Q: The target is small ribosomal subunit protein bS20 from Cycloclasticus: MANSAQALKRAKQSEQNRQLNMAARTRLRTKIKRVVYSAEEGNAEVTEAAYHEAVPYIDGAVTKGIIHKNKAARLKSRLNARIVKLKQA

The starting nanobody, numbered sequentially like the target, is: QVQLVESGGGLVQPGGSLRLSCAASGFSIEFYNMGWFRQDPGKEREFVAALDWITDSAAYADSVKGRFTISRDNAKNTLYLQMNNPKPEDTAVYYCARELDDSGDYGDDDYGYWGQGTQVTVSS

Computed backbone of the complex, before any changes:
Amino acid sequence: MANSAQALKRAKQSEQNRQLNMAARTRLRTKIKRVVYSAEEGNAEVTEAAYHEAVPYIDGAVTKGIIHKNKAARLKSRLNARIVKLKQA
Amino acid sequence: QVQLVESGGGLVQPGGSLRLSCAASGFSIEFYNMGWFRQDPGKEREFVAALDWITDSAAYADSVKGRFTISRDNAKNTLYLQMNNPKPEDTAVYYCARELDDSGDYGDDDYGYWGQGTQVTVSS
């Protein structure tokens, strides 16, 4: 674990140094994870609200160069599909 | 329940190639950081590669950089490790791993779901 954790930290820090928007990436992760977790709990209203909150951060991540526009489109499509599935249940 | 099932291990010659697969169920790998680790008997588990689901960026241990490639197929819910030009020191049991639910980073002992492992043996 110690050697594995140190190697992972070093590898991750090297990759993160190439990414100039660490705080924005972390914020985007948090917003999307709220959609994912609420969908797993089965709460369609909370999931839809979390999704609408996440959309500006997904779009902003494209502008900041964190993700490609095609990734943003896929994320929105995949998250919306989870909302549709919850409403049909 | 979260399940990870590795496959594709076996005997490989130095300089050859092998692709490991990790079939995930109980969650969508699209929204989770995933990684590969390896372990020799009697030694600590060692980091090999990780994939950031937000940026699609990969991180590698120095010992495998340029030889191994981590990737995924979200439609198949499957993670891959392409092992090119393997060396005898790459011999190990390889494990697929998923981050813990509250993880914000790769590097804070954030992996908590593990497969059973698949043996890779590189002949000397």
């Amino acid at each position: 674990m110690a050697n594995s954790a140190q190697a992972l930290k070093r590898a991750k820090q090297s990759e993160q140094n190439r990414q100039l928007n660490m705080a924005a990436r972390t914020r985007l992760r948090t917003k999307i994870k709220r959609v994912v977790y609420s969908a797993e709990e089965g709460n369609a209203e909370v999931t839809e609200a979390a999704y609408h909150e996440a959309v500006p951060y997904i779009d902003g991540a494209v502008t900041k160069g964190i993700i490609h526009k095609n990734k943003a489109a896929r994320l929105k499509s995949r998250l919306n599909a989870r909302i549709v599935k919850l409403k049909q249940a | 329940q979260v399940q990870l099932v590795e496959s594709g291990g076996g005997l490989v010659q130095p300089g050859g190639s092998l692709r490991l697969s990790c079939a995930a169920s109980g969650f969508s790998i699209e929204f989770y950081n995933m990684g590969w680790f390896r372990q020799d008997p009697g030694k600590e588990r060692e980091f090999v590669a990780a994939l950031d689901w937000i940026t699609d960026s990969a991180a590698y241990a120095d010992s495998v950089k340029g030889r191994f490639t981590i990737s995924r197929d979200n439609a198949k819910n499957t993670l891959y490790l392409q092992m090119n030009n393997p060396k005898p020191e790459d011999t190990a049991v390889y494990y697929c791993a998923r981050e813990l639910d509250d993880s914000g980073d790769y590097g804070d002992d954030d992996y908590g779901y593990w497969g059973q492992g698949t043996q890779v043996t590189v002949s000397s």

A: All structures and binding outcomes here come from computation, and none has been measured.

Q: Is I54->L, in the binder's CDR2, a favourable change for binding?

A: Yes, it is predicted to be favourable, and it becomes the current lead. Isoleucine rests against target R25, L28 and R29, with a backbone hydrogen bond to K71. Leucine keeps L28 and R29 and trades the others for I67. The binder shifts, losing framework contacts with target S4 and A7, while its D52 gains a salt bridge to R29. Leucine's more distant branch point may suit this hydrophobic patch better.

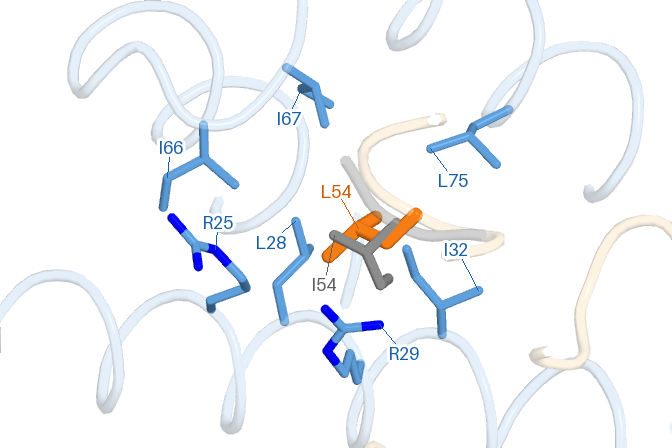
I54->L beside target L28, R29 and I67, with the old side chain gray, the new one orange and target residues blue. Dashes in these pictures mark polar contacts in a single prediction; only those that persist from model to model count as bonds in the text.

Q: Could F27->H + S28->G + F31->I give the binder a tighter hold?

A: No, the predicted hold is far looser, so the current lead stays. In CDR1, H27 gains a hydrogen bond to target E40, but G28 loses serine's bond to R82. F31 lies against target I32, V36, L79 and R82, whereas isoleucine reaches only K33 and V36, and the binder shifts. Losing the ring is a plausible cause, though it is not tested alone.

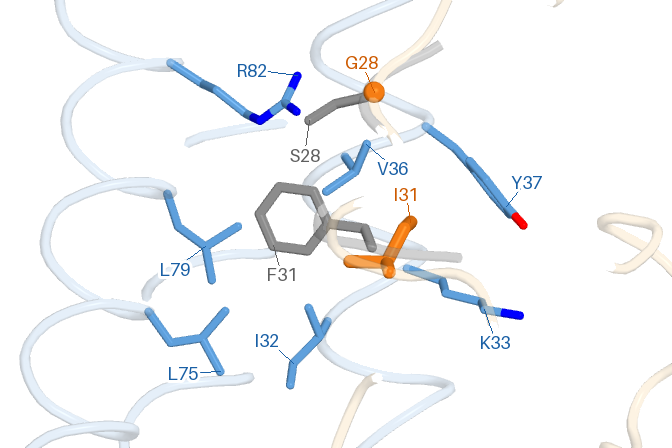
F31->I and S28->G near target I32, V36, L79 and R82.

Q: Is the effect of N33->L + T55->S + D102->G on affinity positive, negative or null?

A: Negative in the prediction, and the set is dropped. Binder N33 and T55 only graze the target, and their replacements make no lasting contact. In CDR3, G102 turns a faint touch on target Y37 into a backbone hydrogen bond. These small differences do not explain the decline.

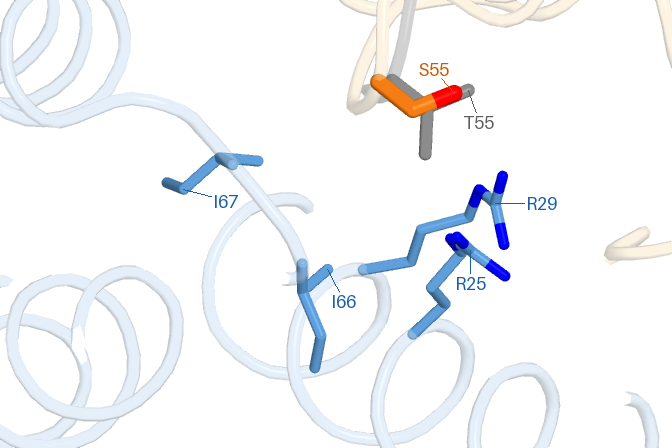
T55->S near target R25, R29 and I66.

Q: Does Y32->F bring stronger binding than the current lead?

A: No, predicted binding is about the same, and the change is not kept. Both CDR1 rings lie against target Y37, and phenylalanine also meets K33. The hydroxyl appears dispensable.

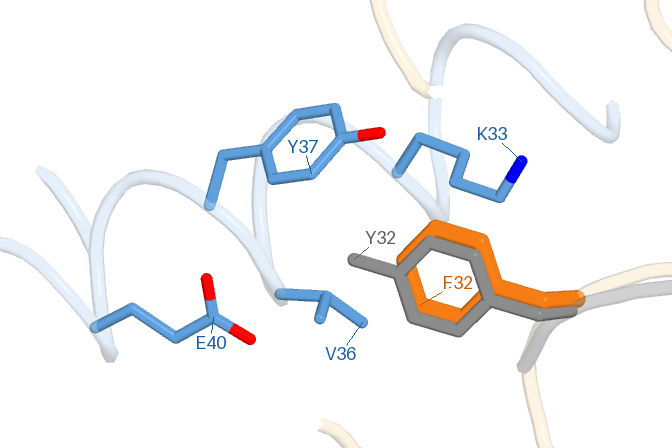
Y32->F beside target K33 and Y37.

Q: Is E30->D a favourable change?

A: It is predicted to be neutral, so E30 stays. Either acid in this CDR1 position leans on target R78 and forms a salt bridge with it, suggesting that the shorter reach is enough.

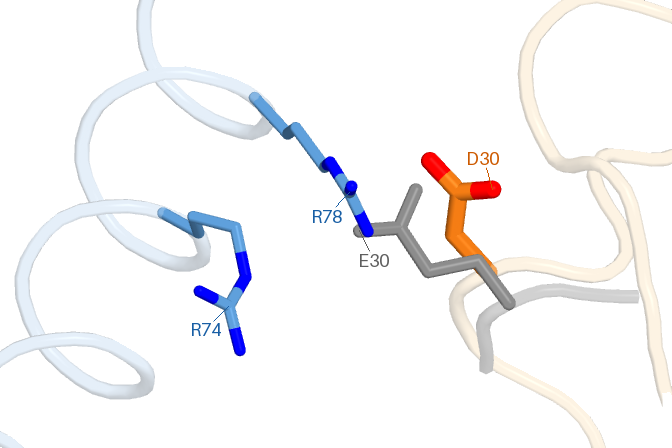
E30->D near target R74 and R78.

Q: Could E30->N + Y32->V + L54->F tighten the hold?

A: No, the modelled hold is far looser, and the set is rejected. The variant has no reliable placement, so its contacts are unknown. It removes the charge paired with target R78 and the ring against Y37, and adds bulk beside L28 and I67. Any of these could be responsible.

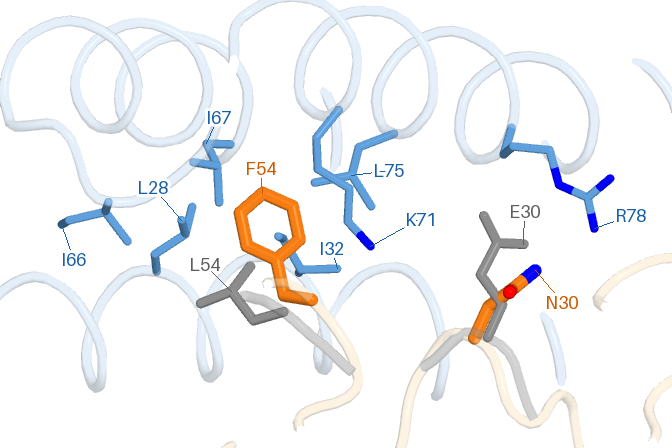
L54->F and E30->N laid onto the earlier design's pose, near target L28, I67 and R78.

Q: What effect does S28->A + Y32->F + L100->R have on affinity?

A: A positive one is predicted, making this the current lead. Binder A28 gives up the hydrogen bond to target R82, while binder E30 gains a salt bridge to that arginine. F32 spreads across target K33, V36 and Y37. Position 100, in CDR3, has no stable contact before or after. Since Y32->F alone is neutral, the gain presumably needs at least one of the other changes.

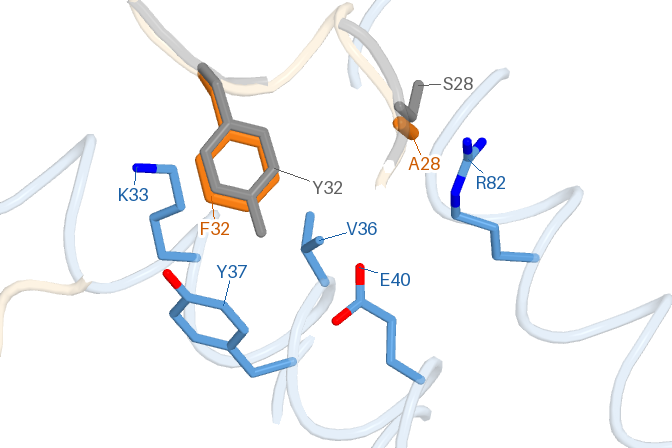
Y32->F and S28->A near target K33, V36, Y37 and R82.

Q: Does D110->N bring about stronger binding?

A: No, computed binding roughly matches the current lead, which stays. Neither residue at this CDR3 position engages the target. Binder D101 gains packing and a backbone hydrogen bond with target Y37, to no evident benefit.

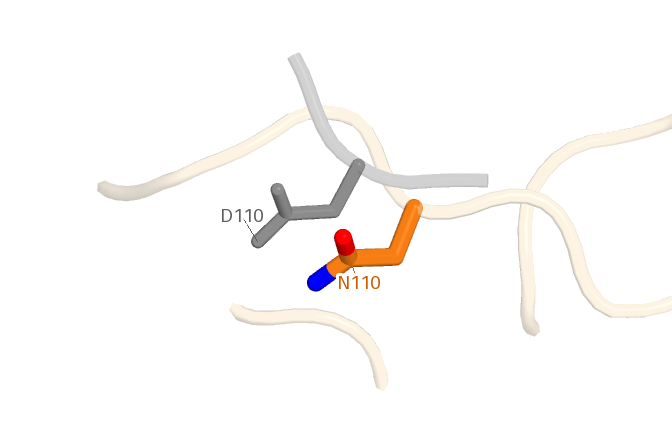
D110->N, with no target residue close enough to be drawn.

Q: Is F27->L + E30->A + D105->Y favourable?

A: No, it is predicted to be strongly unfavourable and is discarded. Binder position 27 only brushes target E40 either way. A30 loses the salt bridges to R78 and R82, and Y105 swaps packing on target T26 for a glancing contact with M22. Binder F31 adds L75 and R78, but removing two acids facing a basic target probably costs more.

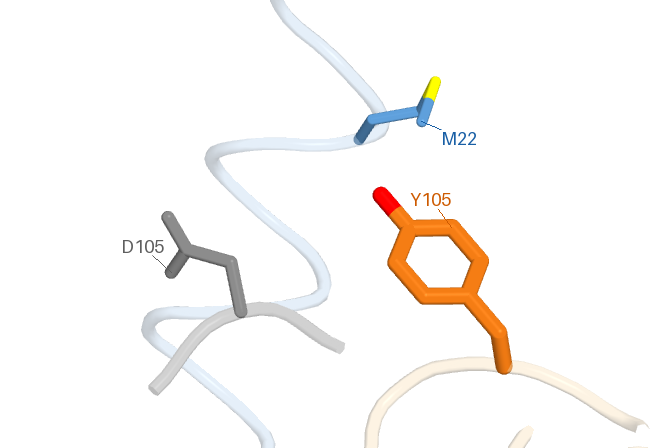
D105->Y near target M22, with the old binder laid onto the new pose.

Q: Could A28->S + F32->Y + G104->D give a tighter hold?

A: No, a far looser one is predicted, so the current lead stands. Binder S28 merely skims target R82, as alanine does. Y32 gains a hydrogen bond to E40 but leaves K33, and D104 loses glycine's faint touch on T26. Two changes restore earlier residues, and the third may restrict a CDR3 bend that needs glycine. The contacts alone do not account for so large a drop.

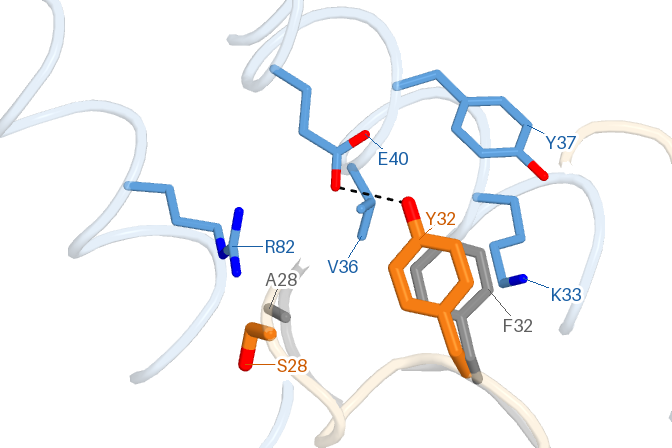
F32->Y and A28->S near target K33, Y37, E40 and R82.

Q: Is the effect of E99->I + D101->E + D105->L positive, negative or null?

A: Strongly negative in the model, and none is kept. In CDR3, I99 loses the salt bridge to target K33. E101 takes over that bridge but gives up aspartate's hydrogen bond to Y37, and L105 leaves T26. Binder E30 also loses R82, while F31 gains L75. Supplying K33 with another partner does not appear to make up for the losses.

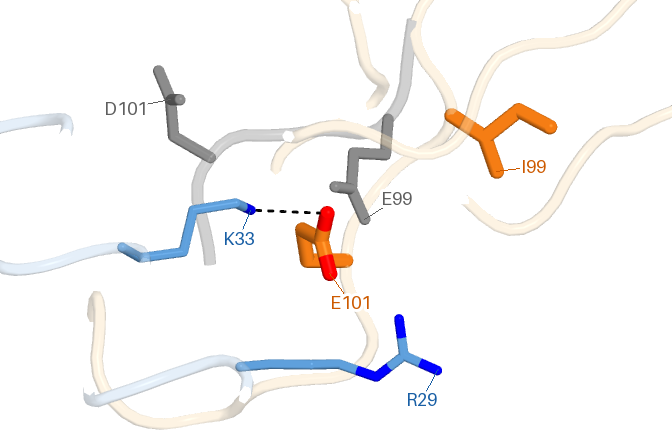
D101->E and E99->I near target R29 and K33, with the old binder laid onto the new pose.

Q: Does F27->W + F32->T + G104->L bind more strongly than the current lead?

A: No, predicted binding weakens greatly, and the set is dropped. None of the new residues holds a contact. The binder shifts, and its F31 loses a backbone hydrogen bond to target K33. Threonine is probably too small to cover K33, V36 and Y37 as phenylalanine does, though the other changes may contribute.

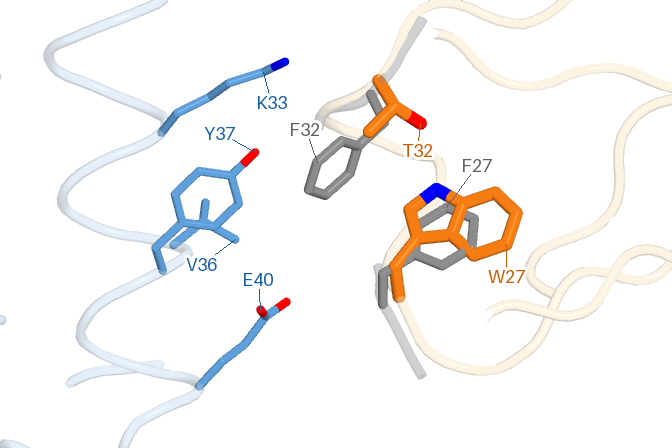
F32->T and F27->W near target K33, V36, Y37 and E40.

Q: Is D52->S + E99->F + D110->N a favourable change?

A: No, the prediction is strongly unfavourable, so the current lead stays. Binder S52 and F99 lose the salt bridges to target R29 and K33 respectively, and N110 makes no contact. Binder D102 moves in on both basic residues, while E30 loses R82. As D110->N alone is neutral, replacing the other two acids is the likelier cause.

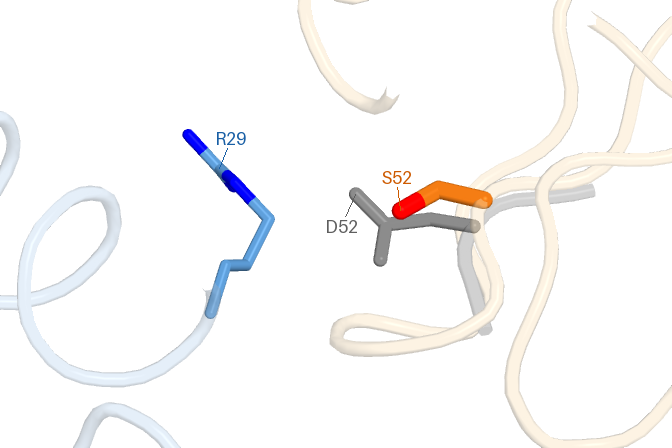
D52->S beside target R29.

Q: Could E30->A + D56->Q + D105->P strengthen the hold?

A: No, the expected hold is far looser, and the set is rejected. No dependable complex emerges. In the current lead, these acids pair with target R78 and R82, pair with K71, and rest on T26, respectively. Losing them plausibly weakens attraction to the basic surface, and proline may also distort CDR3.

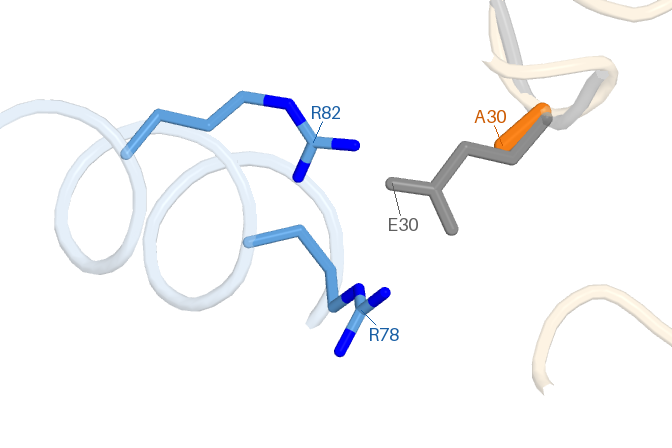
E30->A laid onto the earlier design's pose, near target R78 and R82.

Q: How does G26->S + F31->L + L54->F affect affinity?

A: The computed effect is strongly negative, and nothing carries forward. The binder's position is too uncertain to assign contacts. Its G26 only grazes target E40 in the current lead, but F31 and L54 cover hydrophobic patches. Both variants containing L54->F lack a reliable placement, which suggests crowding, although neither isolates it.

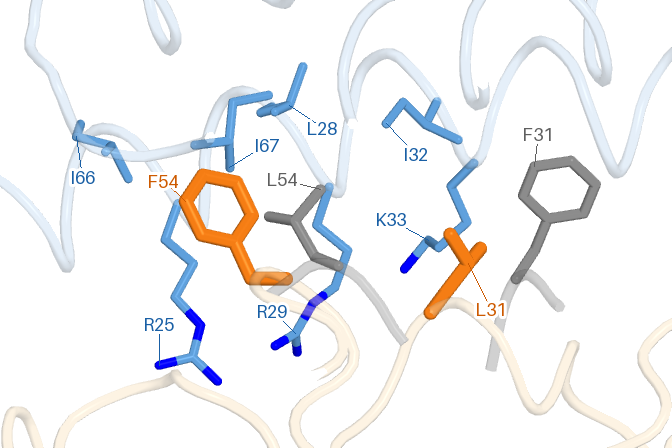
L54->F and F31->L near target L28, R29, I32 and I67.

Q: Does G107->S bring stronger binding?

A: No, predicted binding is much the same, so glycine stays. This CDR3 position has no lasting target contact with either residue and seems to tolerate a small side chain.

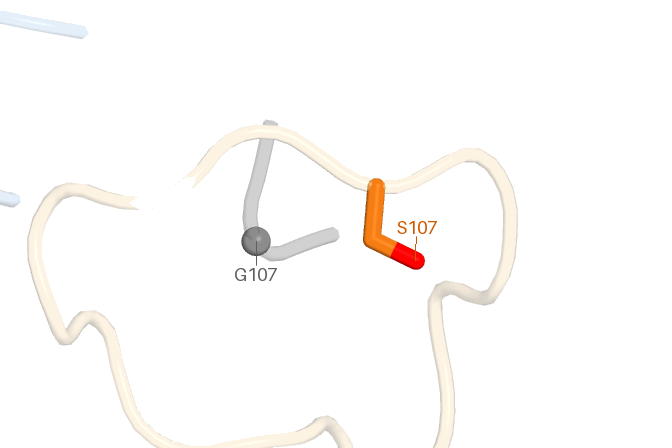
G107->S, with the old binder laid onto the new pose and no target residue close enough to be drawn.

Q: Is I29->F + D102->R + D110->N favourable?

A: Yes, it is predicted to be favourable and becomes the current lead. Binder positions 29 and 110 stay clear of the target. D102 has no stable contact, but arginine lies along target Y37 and forms a salt bridge with E41, an acidic spot on a largely basic protein. Binder F31 gains L75 and D101 packs against Y37. Binder E30 loses R82, but framework R72 is no longer near the like-charged target K71. R102 offers the clearest explanation, though it is not tested alone.

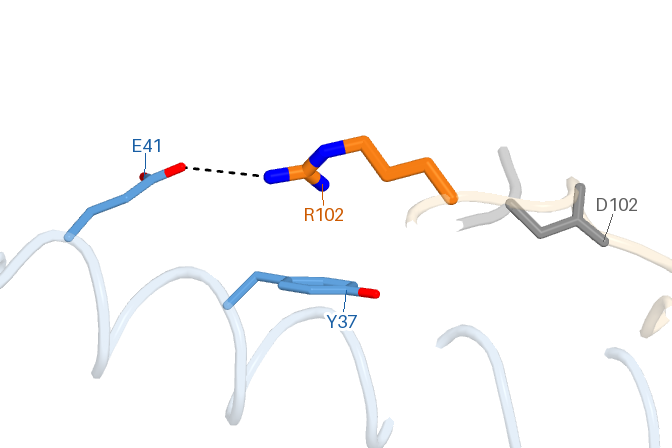
D102->R beside target Y37 and E41.

Q: Could F31->H + T55->G + R100->Y give a tighter hold?

A: No, the predicted hold is far looser, and the set is discarded without a trustworthy placement. Binder T55 and R100 have little or no contact to lose, whereas F31 sits among target I32, V36, L75 and L79. A more polar ring probably suits that patch poorly, though the other changes could alter loop shape.

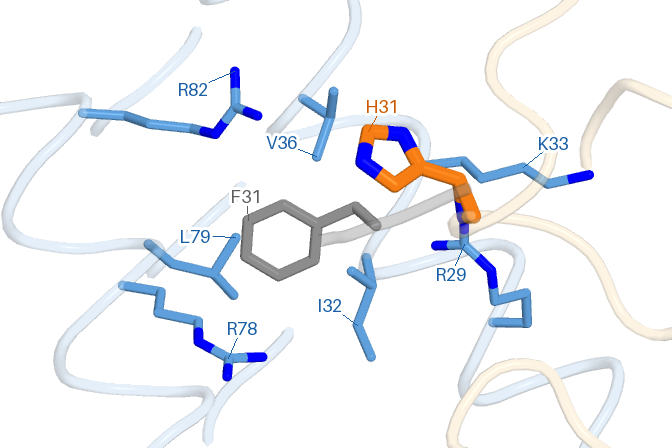
F31->H near target I32, V36 and L79.

Q: Is the effect of W53->F positive, negative or null?

A: Essentially null in the prediction, so tryptophan stays. The smaller CDR2 ring retains target I32 and K33 and the backbone hydrogen bond to K71, but leaves R29. Binder F31 gains R78 and loses its backbone bond to K33. Either aromatic appears adequate.

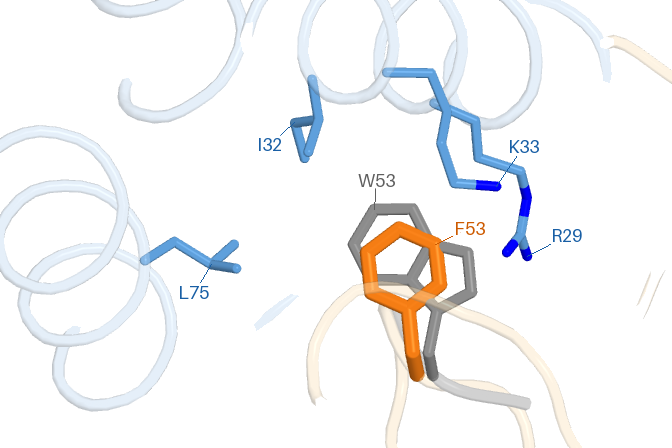
W53->F near target R29, I32 and K33.

Q: Which design is best overall?

A: The one carrying S28->A + I29->F + Y32->F + I54->L + L100->R + D102->R + D110->N. It is predicted to bind far better than the start, with a confidently modelled interface.

Its sequence is: QVQLVESGGGLVQPGGSLRLSCAASGFAFEFFNMGWFRQDPGKEREFVAALDWLTDSAAYADSVKGRFTISRDNAKNTLYLQMNNPKPEDTAVYYCARERDRSGDYGDDNYGYWGQGTQVTVSS

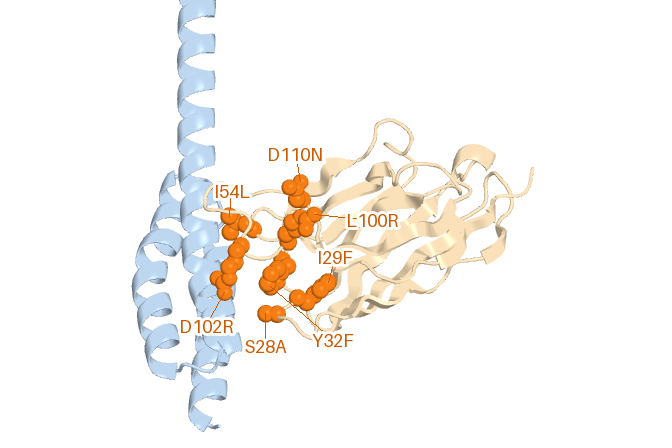
The whole final complex, with the target pale blue, the binder pale orange and side chains that differ from the start as orange spheres.

Q: What does this target want from a binder?

A: The predictions favour hydrophobic side chains on its helices, bordered by matching charges. Binder F31 covers target I32, V36, L75 and L79. Position 32 suits an aromatic against Y37, position 53 takes tryptophan or phenylalanine against I32 and K33, and leucine at 54 fits L28 and I67.

Around them, the predictions favour acids at binder positions 30, 52, 56 and 99, facing target R78, R29, K71 and K33 respectively, with either acid serving at 30. Binder D101 and R102 engage target Y37, and the arginine also reaches E41.

They argue against removing those acids, replacing F31 or G104, losing the ring at 32, or putting phenylalanine at 54. These cautions all come from combined changes, so the cost of each alone remains uncertain.